Side-chain replacements in a nanobody against a bacterial PHP domain-containing protein

Target, a PHP domain-containing protein: MPSGKKYIDLHIHTVHSDGFLDRAFLESFLGHRQHLIAVTDHNEIAGSVDLIENTDLNVVPGIEIGCQDGFELLVYFQELADLKEFFYNCLEPYKNNFRMAKTTKDYKYYLDILEGYDVFIAIPHINGYLQKNFINNKDYIYEVIKRVDGIEVHNNTLTKKQNKTARKLQKKFNKKIVFGSDAHTQKEIFYFQNYLRENKKSIIESLVHKVYELSLFQKHLAYIFS

Starting nanobody (VHH): EVQLVESGGGVVQPGGSLRLSCAASGFTVRVSAMYWYRQAAGIERELIAAENIAGPTAYVDSVKGRFTISRDNSENTMYLQMNSLRAEDTGLYYCARPQHMRDMFPIPPDDGLSWGQGTLVTVSS

This is the structural model for those sequences.
Amino acid sequence: MPSGKKYIDLHIHTVHSDGFLDRAFLESFLGHRQHLIAVTDHNEIAGSVDLIENTDLNVVPGIEIGCQDGFELLVYFQELADLKEFFYNCLEPYKNNFRMAKTTKDYKYYLDILEGYDVFIAIPHINGYLQKNFINNKDYIYEVIKRVDGIEVHNNTLTKKQNKTARKLQKKFNKKIVFGSDAHTQKEIFYFQNYLRENKKSIIESLVHKVYELSLFQKHLAYIFS
Amino acid sequence: EVQLVESGGGVVQPGGSLRLSCAASGFTVRVSAMYWYRQAAGIERELIAAENIAGPTAYVDSVKGRFTISRDNSENTMYLQMNSLRAEDTGLYYCARPQHMRDMFPIPPDDGLSWGQGTLVTVSS
């Protein structure tokens, strides 16, 4: 089996928000390899809808939600129909007319609404650049960490030090992991492909190991308390 | 509503082969974590194989090299190819998936899974 061919990327932007990635490129790049992706366009689902409905690619329905103060959430849905329902009823009416990456609602609104959906919610680039540095810029960040399912522990646009801080928070709060390219261009896809090739064994072993060990731990707890 | 229907169980001699099927409805197999469990008489169900497209297919040591998961996305169906069967492989085989998206990682406890009804495999000479 060729090593390094599996492409896993949960944070991608397309032509439907502020990226330059389209269906033709993604089909060409992914169509002959094992993969799992999520398109997480800013406050937009057209890229997710297009890939899921018009291709055989393995795409998780996703979105990057932007709040009124610039805070962001990555949200992954079980089914496309639920993503569409959420988007058209709860997000699209509140898109900012001037700022693609913002809506007029705050993080409380989205977290409260999303409790009614079957979703996985993560904080992207928690130790990002400038206004995308949520640790330093959002007084409520630790409240959000307690309410979400995961933290993006690797964003390929950030430095190793920035990502290391995200991993420390993920471990401290026992959150699940997300990783991705945050790619807007084809070149950034290739950069992330190189990252995955160099780190594939470590990432995959961590996911598999945690799955089996936690399952065994949960069974032991049930035995002890029965 | 999520439904999982196993089939393909039967009686087979030691060293034989069977292919189990798990037909799914109410969700898309292609991007879901999927699991195979088995239950021998008098024992709790045990996880024997797990496949999440994000990670490699994982097998417990007792079946590794003998059992293989595969999927047919056009039929929304998962398979378990079982080769070199042994008497200790006898049991009721279930497919399962997480009930909720937040349970895709790690594998949830049994009450966090959606289950099929099971298909019986008997390995006897």
């Amino acid at each position: 089996m060729p090593s390094g061919k599996k492409y896993i990327d949960l944070h991608i932007h397309t032509v439907h928000s502020d990226g330059f990635l389209d269906r033709a490129f993604l089909e060409s790049f992914l169509g002959h390899r094992q993969h799992l992706i999520a398109v997480t366009d800013h406050n937009e689902i057209a890229g997710s809808v297009d890939l899921i409905e018009n291709t055989d690619l393995n795409v998780v329905p996703g979105i990057e939600i932007g709040c009124q103060d610039g805070f962001e959430l990555l949200v992954y849905f079980q089914e496309l129909a639920d993503l569409k329902e959420f988007f058209y009823n709860c997000l699209e009416p509140y898109k900012n007319n001037f700022r693609m990456a913002k809506t007029t609602k705050d993080y409380k609104y989205y977290l409260d609404i999303l409790e009614g959906y079957d979703v996985f919610i993560a904080i992207p680039h928690i130790n990002g650049y400038l206004q995308k540095n949520f640790i330093n810029n959002k007084d409520y960040i630790y409240e959000v960490i307690k309410r979400v399912d995961g933290i993006e522990v690797h964003n390929n646009t950030l430095t190793k030090k920035q990502n290391k801080t995200a991993r420390k928070l993920q471990k401290k709060f026992n959150k699940k992991i997300v990783f991705g390219s945050d790619a807007h261009t084809q070149k950034e896809i290739f950069y992330f492909q190189n990252y995955l090739r160099e780190n594939k064994k470590s990432i995959i072993e961590s996911l598999v190991h945690k799955v089996y060990e936690l399952s065994l731990f949960q069974k032991h707890l049930a035995y002890i308390f029965s | 509503e999520v439904q999982l229907v196993e089939s393909g169980g039967g009686v087979v001699q030691p060293g034989g082969s069977l292919r189990l099927s798990c037909a799914a409805s109410g969700f898309t197999v292609r991007v879901s974590a999927m699991y195979w469990y088995r239950q021998a008489a008098g024992i709790e169900r045990e996880l024997i194989a797990a496949e999440n497209i994000a990670g490699p297919t994982a097998y417990v040591d007792s079946v590794k090299g003998r059992f293989t998961i595969s999927r047919d996305n056009s039929e929304n169906t998962m398979y378990l190819q079982m080769n070199s069967l042994r008497a200790e492989d006898t049991g009721l085989y279930y497919c399962a998936r997480p009930q909720h998206m937040r349970d895709m990682f790690p594998i949830p406890p049994d009450d966090g899974l959606s289950w099929g009804q099971g298909t019986l495999v008997t390995v006897s000479s």

The site on the target combines hydrophobic strand residues (Ile8, Leu36, Phe120) with a largely nonpolar helical stretch from Leu207 to Gln218. It also includes the basic Lys6, Lys176 and Lys210 and the acidic Asp56, Glu79 and Asp118. Numbering is sequential along each chain and follows no antibody scheme. All structures and binding outcomes here are computed rather than measured. Each round modifies the best design so far, called the parent.

In round 1, binding after R102Y+P109T is predicted to be worse than that of the parent, here the starting nanobody. The replacements remove a positive charge and a rigid proline from CDR3. Neither design can be placed reliably on the target, so contacts cannot explain the difference.

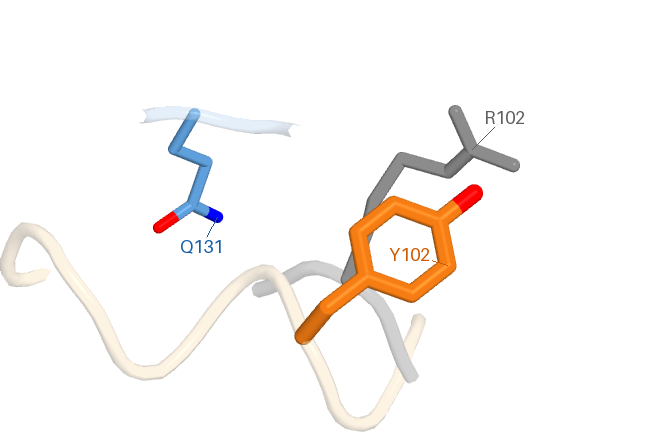
R102Y near target Gln131, the parent overlaid on the variant's pose, with the old side chain gray, the new one orange and target residues blue. Here and below, any dashes link polar atoms that lie close in one sampled model; the text goes by what most predictions agree on, which may be fewer bonds.

For I53V+F105I, in round 2, the computed change in binding is a decrease. Both replacements shrink a hydrophobic side chain, one in CDR2 and one in CDR3. Less nonpolar surface is available to bury, although without a dependable pose this is only a possible cause.

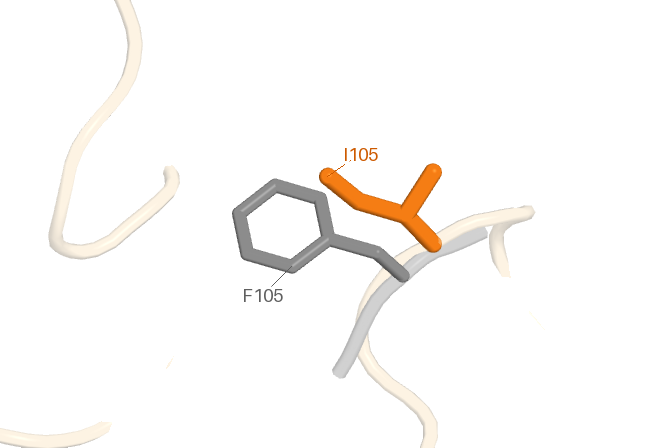
F105I, the parent overlaid on the variant's pose, with no target residue close enough to draw.

Round 3 tests M101L, which is predicted to reduce affinity relative to the parent. Leucine keeps this CDR3 position hydrophobic but is branched and less flexible than methionine. Shape may therefore matter here, though the binding mode remains uncertain.

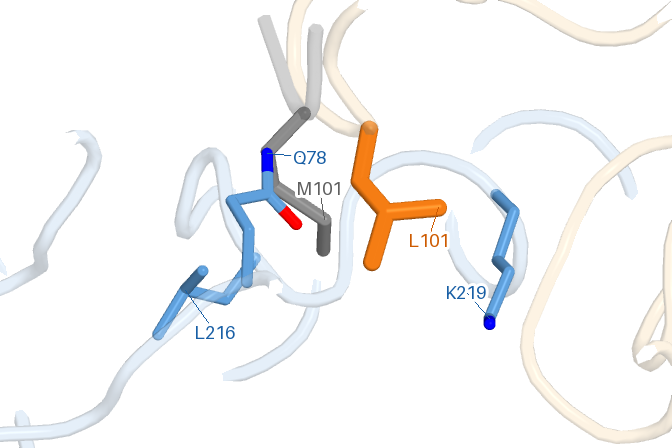
M101L with target Gln78, Leu216 and Lys219, the parent overlaid on the variant's pose.

In round 4, R30Y+D103L amounts to a loss for predicted binding. An aromatic ring replaces a positive charge in CDR1, and an aliphatic group replaces a negative charge in CDR3. There are again no trustworthy contacts to compare, and the starting nanobody remains the parent.

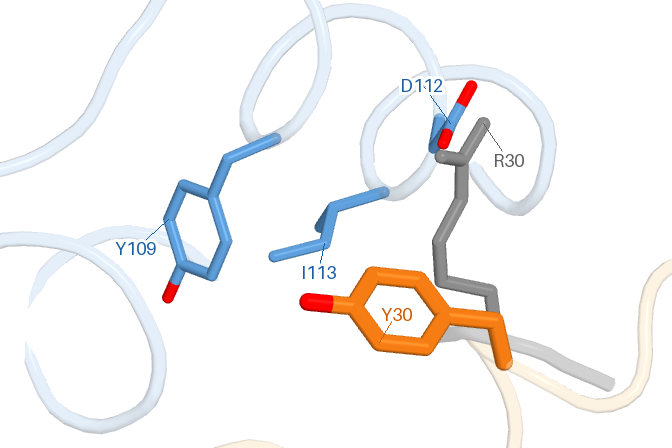
R30Y with target Tyr109, Asp112 and Ile113, the parent overlaid on the variant's pose.

Modelled binding after P56D, in round 5, is better than that of the parent. The nanobody now takes a well-defined pose, in which its new Asp56 in CDR2 forms a salt bridge with target Lys6. Proline offers no such charge pairing, so the carboxylate plausibly helps anchor the loop, perhaps aided by a freer backbone. P56D is carried forward.

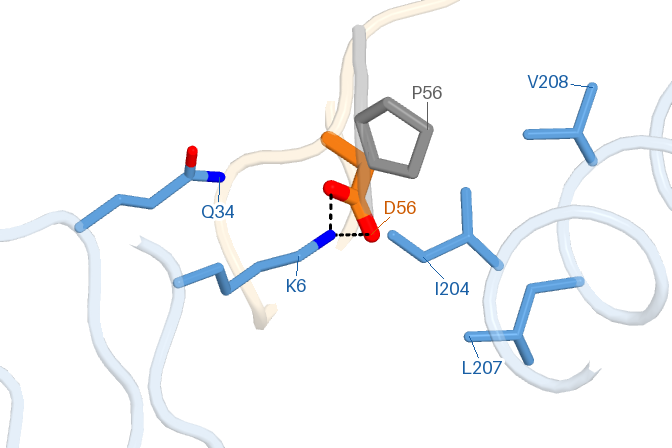
P56D with target Lys6, Gln34, Ile204, Leu207 and Val208.

Round 6 introduces F27Y+T28N, and predicted binding decreases. In the parent's CDR1, Phe27 only grazes target Glu79, whereas Thr28 hydrogen-bonds to it, with a backbone hydrogen bond as well. The variant has no reliable pose. Asparagine may fail to reproduce the geometry of threonine, but the added hydroxyl at position 27 could also be responsible.

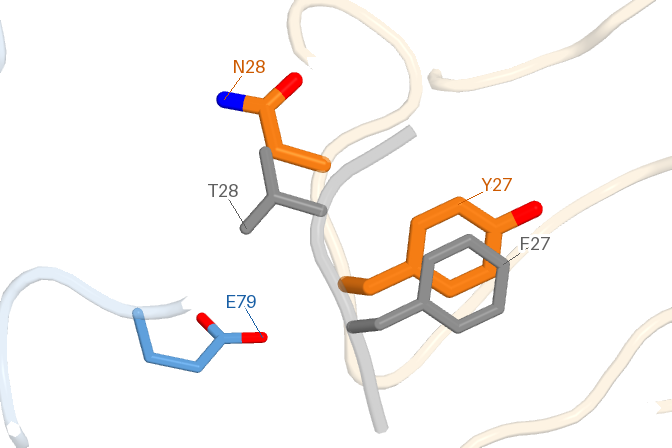
F27Y+T28N with target Glu79.

In round 7, V31L+M101K is predicted to reduce affinity sharply. The parent's Val31 lightly contacts target Asn58, Val59, Val60 and Gln78. Its Met101 rests against target Gln78, Asp118, Val119 and Phe120 and makes a backbone hydrogen bond to Asp118. The defined pose disappears in the variant. Burying a lysine charge in this partly nonpolar patch is a likely cost, though the bulkier Leu31 may contribute.

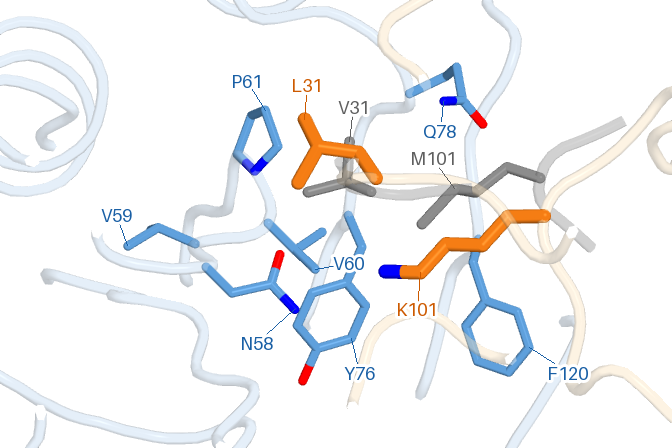
V31L+M101K overlaid on the parent's pose, with target residues including Asn58, Val60, Tyr76, Gln78 and Phe120.

Q99H+F105S, in round 8, reads as a large loss for modelled binding. In the parent, Gln99 is in marginal contact with target Asp118, and Phe105 makes a backbone hydrogen bond to target Lys176. The variant cannot be placed with confidence. Serine could in principle keep a backbone bond, so the missing ring may have supported the shape of CDR3, or histidine may fit poorly at position 99.

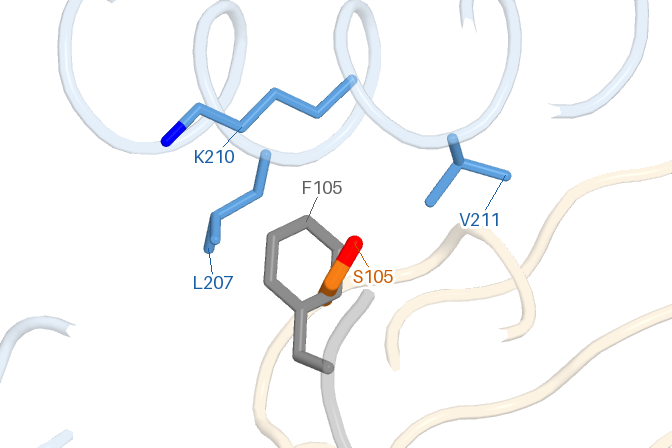
F105S overlaid on the parent's pose, with target Leu207, Lys210 and Val211.

In round 9, binding after Q99K+P106M is expected to be better than that of the parent. Lys99 only brushes target Gln78 and Asp118, while Met106 packs against target Lys176, which proline scarcely reached. The pose shifts, bringing nanobody Val31 against target Asn58, Ala58 against target Val211 and Phe105 against target Phe120. Phe105 gives up its backbone hydrogen bond to Lys176. The broader packing seems to outweigh that loss, and both replacements are carried forward, their separate effects unknown.

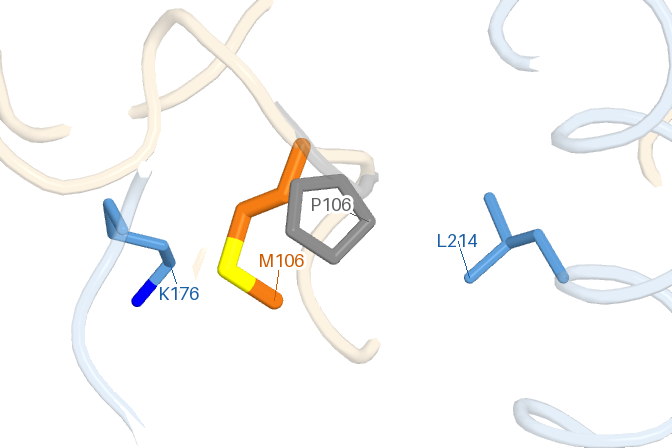
P106M with target Lys176 and Leu214.

For R97Q+M101E, in round 10, the computed change in binding is a large decrease. The parent's Arg97 hydrogen-bonds to target Gln78, and its Met101 now lies among target Tyr76, Phe77, Gln78, Asp118, Val119 and Phe120. No dependable pose survives. Glutamate would put a negative charge among aromatic residues and beside Asp118. Together with rounds 3 and 7, this suggests a pocket suited to a flexible, uncharged chain, although losing Arg97 may also matter.

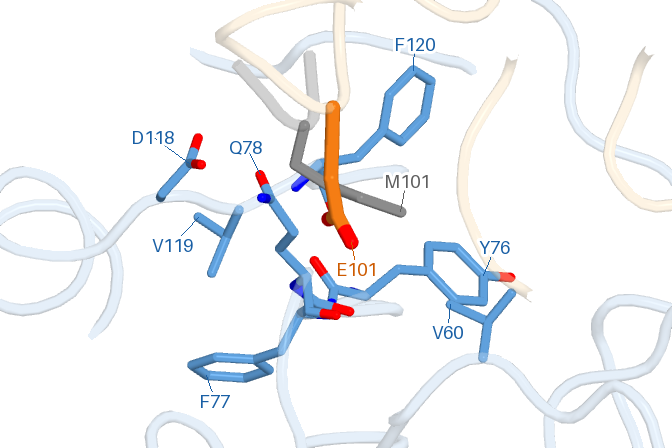
M101E overlaid on the parent's pose, with target Val60, Tyr76, Phe77, Gln78, Asp118, Val119 and Phe120.

Round 11 tests R30S+D110L, which is predicted to lower affinity. The parent's Arg30 packs against target Asp56 and Asn58, forming a salt bridge with that aspartate and a hydrogen bond to its backbone. Ser30 offers only a hydrogen bond to Asn58. Leu110 just reaches target Lys219, where Asp110 had no consistent partner. The pose shifts, Thr28 loses a hydrogen bond to target Glu79, and Ile107 leaves target Leu214. The lost arginine contacts are a plausible cause, though not an isolated one.

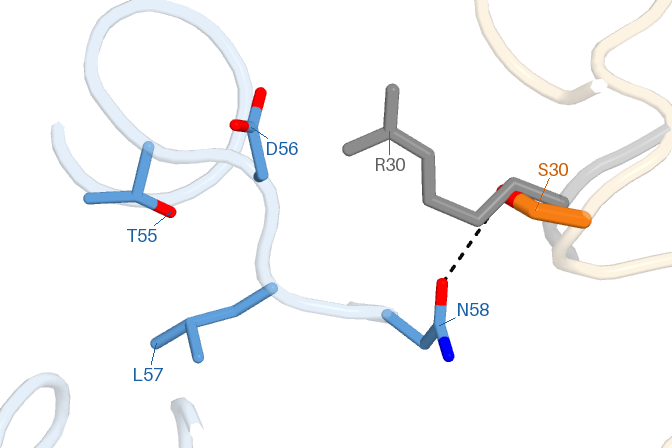
R30S with target Thr55, Asp56, Leu57 and Asn58.

In round 12, A54P+D56L makes little difference to predicted binding. The parent's Ala54 sits against target Ile8 and Leu36 with a backbone hydrogen bond to Gln34, whereas Pro54 lies against target Asn58. Leu56 trades the Lys6 salt bridge for packing with target Ile204. In the shifted pose, Arg30 hydrogen-bonds to target Asn58, and Val31 and Ile53 meet target Leu36 and Ile8, respectively. Meanwhile Ala58 and Ile107 lose target Val211 and Leu214. Gains and losses apparently cancel, and the parent is retained.

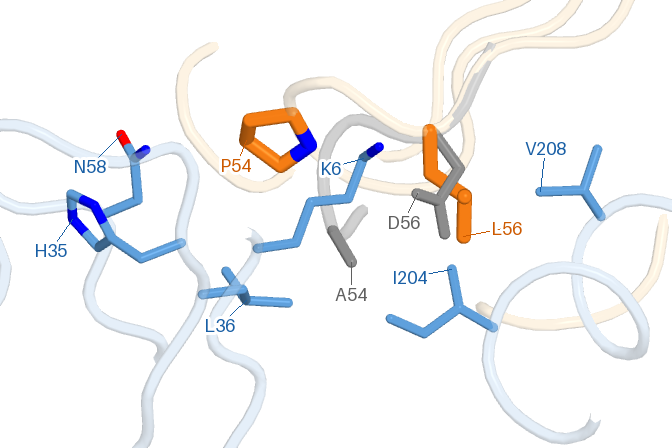
A54P+D56L with target Lys6, His35, Leu36, Asn58, Ile204 and Val208, the parent overlaid on the variant's pose.

Modelled binding after M104T+D110A, in round 13, is far worse than that of the parent. Position 104 skims target Gln78 with either side chain, and position 110 has no lasting target contact in either design. The pose moves, with Arg102 gaining target Asp149 and Ile107 losing target Leu214. These modest changes do not explain so large a drop.

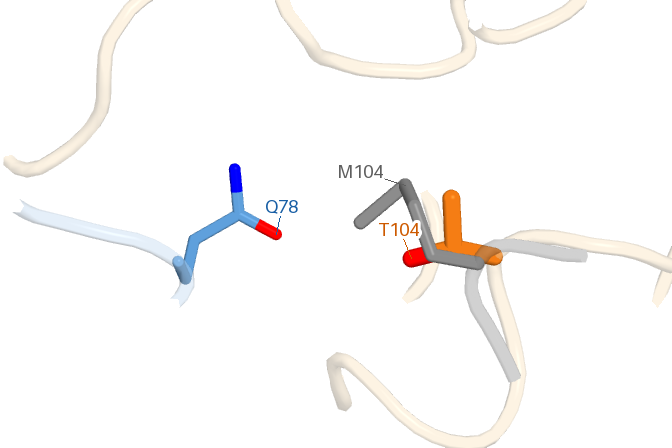
M104T with target Gln78.

For M106D+D110I, in round 14, the computed change in binding is a large increase. Asp106 gives up methionine's packing against target Lys176 and only grazes Lys210, while Ile110, like the aspartate before it, has no steady partner. The new contacts arise elsewhere, along the target helix. Framework Glu46 packs against Gln218, Leu47 makes a backbone hydrogen bond to the same residue, and Ala50 in CDR2 meets Leu207. Moving a negative charge toward the target's lysines may help seat the nanobody, but neither replacement can be credited alone. Both are carried forward.

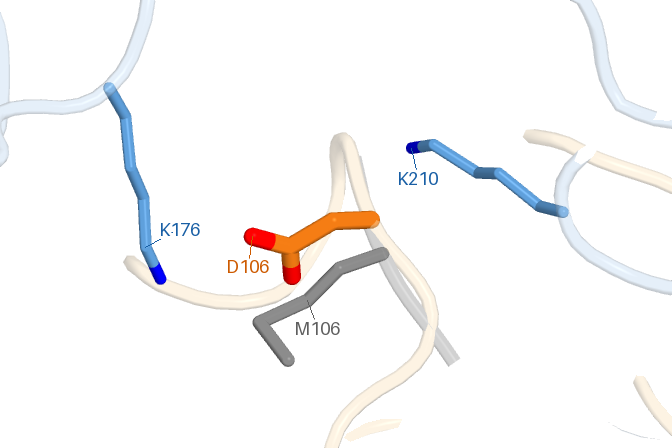
M106D with target Lys176 and Lys210.

In round 15, D106R is predicted to reduce affinity greatly compared with the parent. Where aspartate lightly touched target Lys210, arginine brings a positive charge close to target Lys176. Packing along the helix also suffers, as nanobody Leu47, Ala58 and Val60 lose target Val211, Leu207 and Ser215, respectively. This single replacement shows that position 106 matters despite its slight contact, probably because like charges repel.

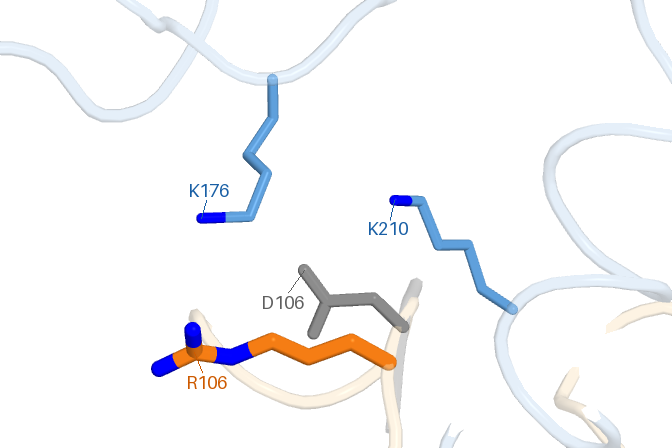
D106R with target Lys176 and Lys210.

The best design overall is the round 14 variant, which differs from the start by P56D+Q99K+P106D+D110I. Its predicted binding is far better than that of the start, and its interface is modelled with confidence.

Its sequence is: EVQLVESGGGVVQPGGSLRLSCAASGFTVRVSAMYWYRQAAGIERELIAAENIAGDTAYVDSVKGRFTISRDNSENTMYLQMNSLRAEDTGLYYCARPKHMRDMFDIPPIDGLSWGQGTLVTVSS

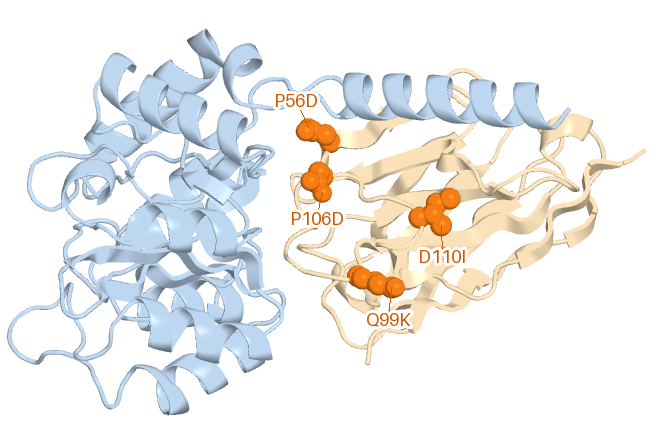
The whole final complex, with the target pale blue, the nanobody pale orange and the side chains that differ from the start as orange spheres.

Against this target, the predictions favor a CDR3 with methionine at 101, in the pocket around target Tyr76 and Phe120, and hydrophobic side chains at 105 and 107. Phe105 lies against target Leu10 and Phe120, and Ile107 against target Leu207, Lys210 and Leu214. Acidic residues appear to suit the neighboring basic patch, where Asp103 forms a salt bridge with target Lys176 and Asp106 sits near Lys210. Nanobody Leu47, Ala50, Ala58 and Val60 extend the nonpolar contact along the helix, and the small Ala54 fits against target Ile8 and Leu36.

The favored polar pairings are nanobody Thr28 with target Glu79, Arg30 with target Asp56, Arg97 with target Gln78 and nanobody Asp56 with target Lys6, although leucine at 56 does about as well when accompanied by Pro54. The clearest choices to avoid, each tested alone, are arginine at 106 and leucine at 101. With less certainty, because the evidence comes from paired replacements, the predictions also disfavor a charge of either sign at 101, smaller side chains at 104 or 105, and the removal of Arg30.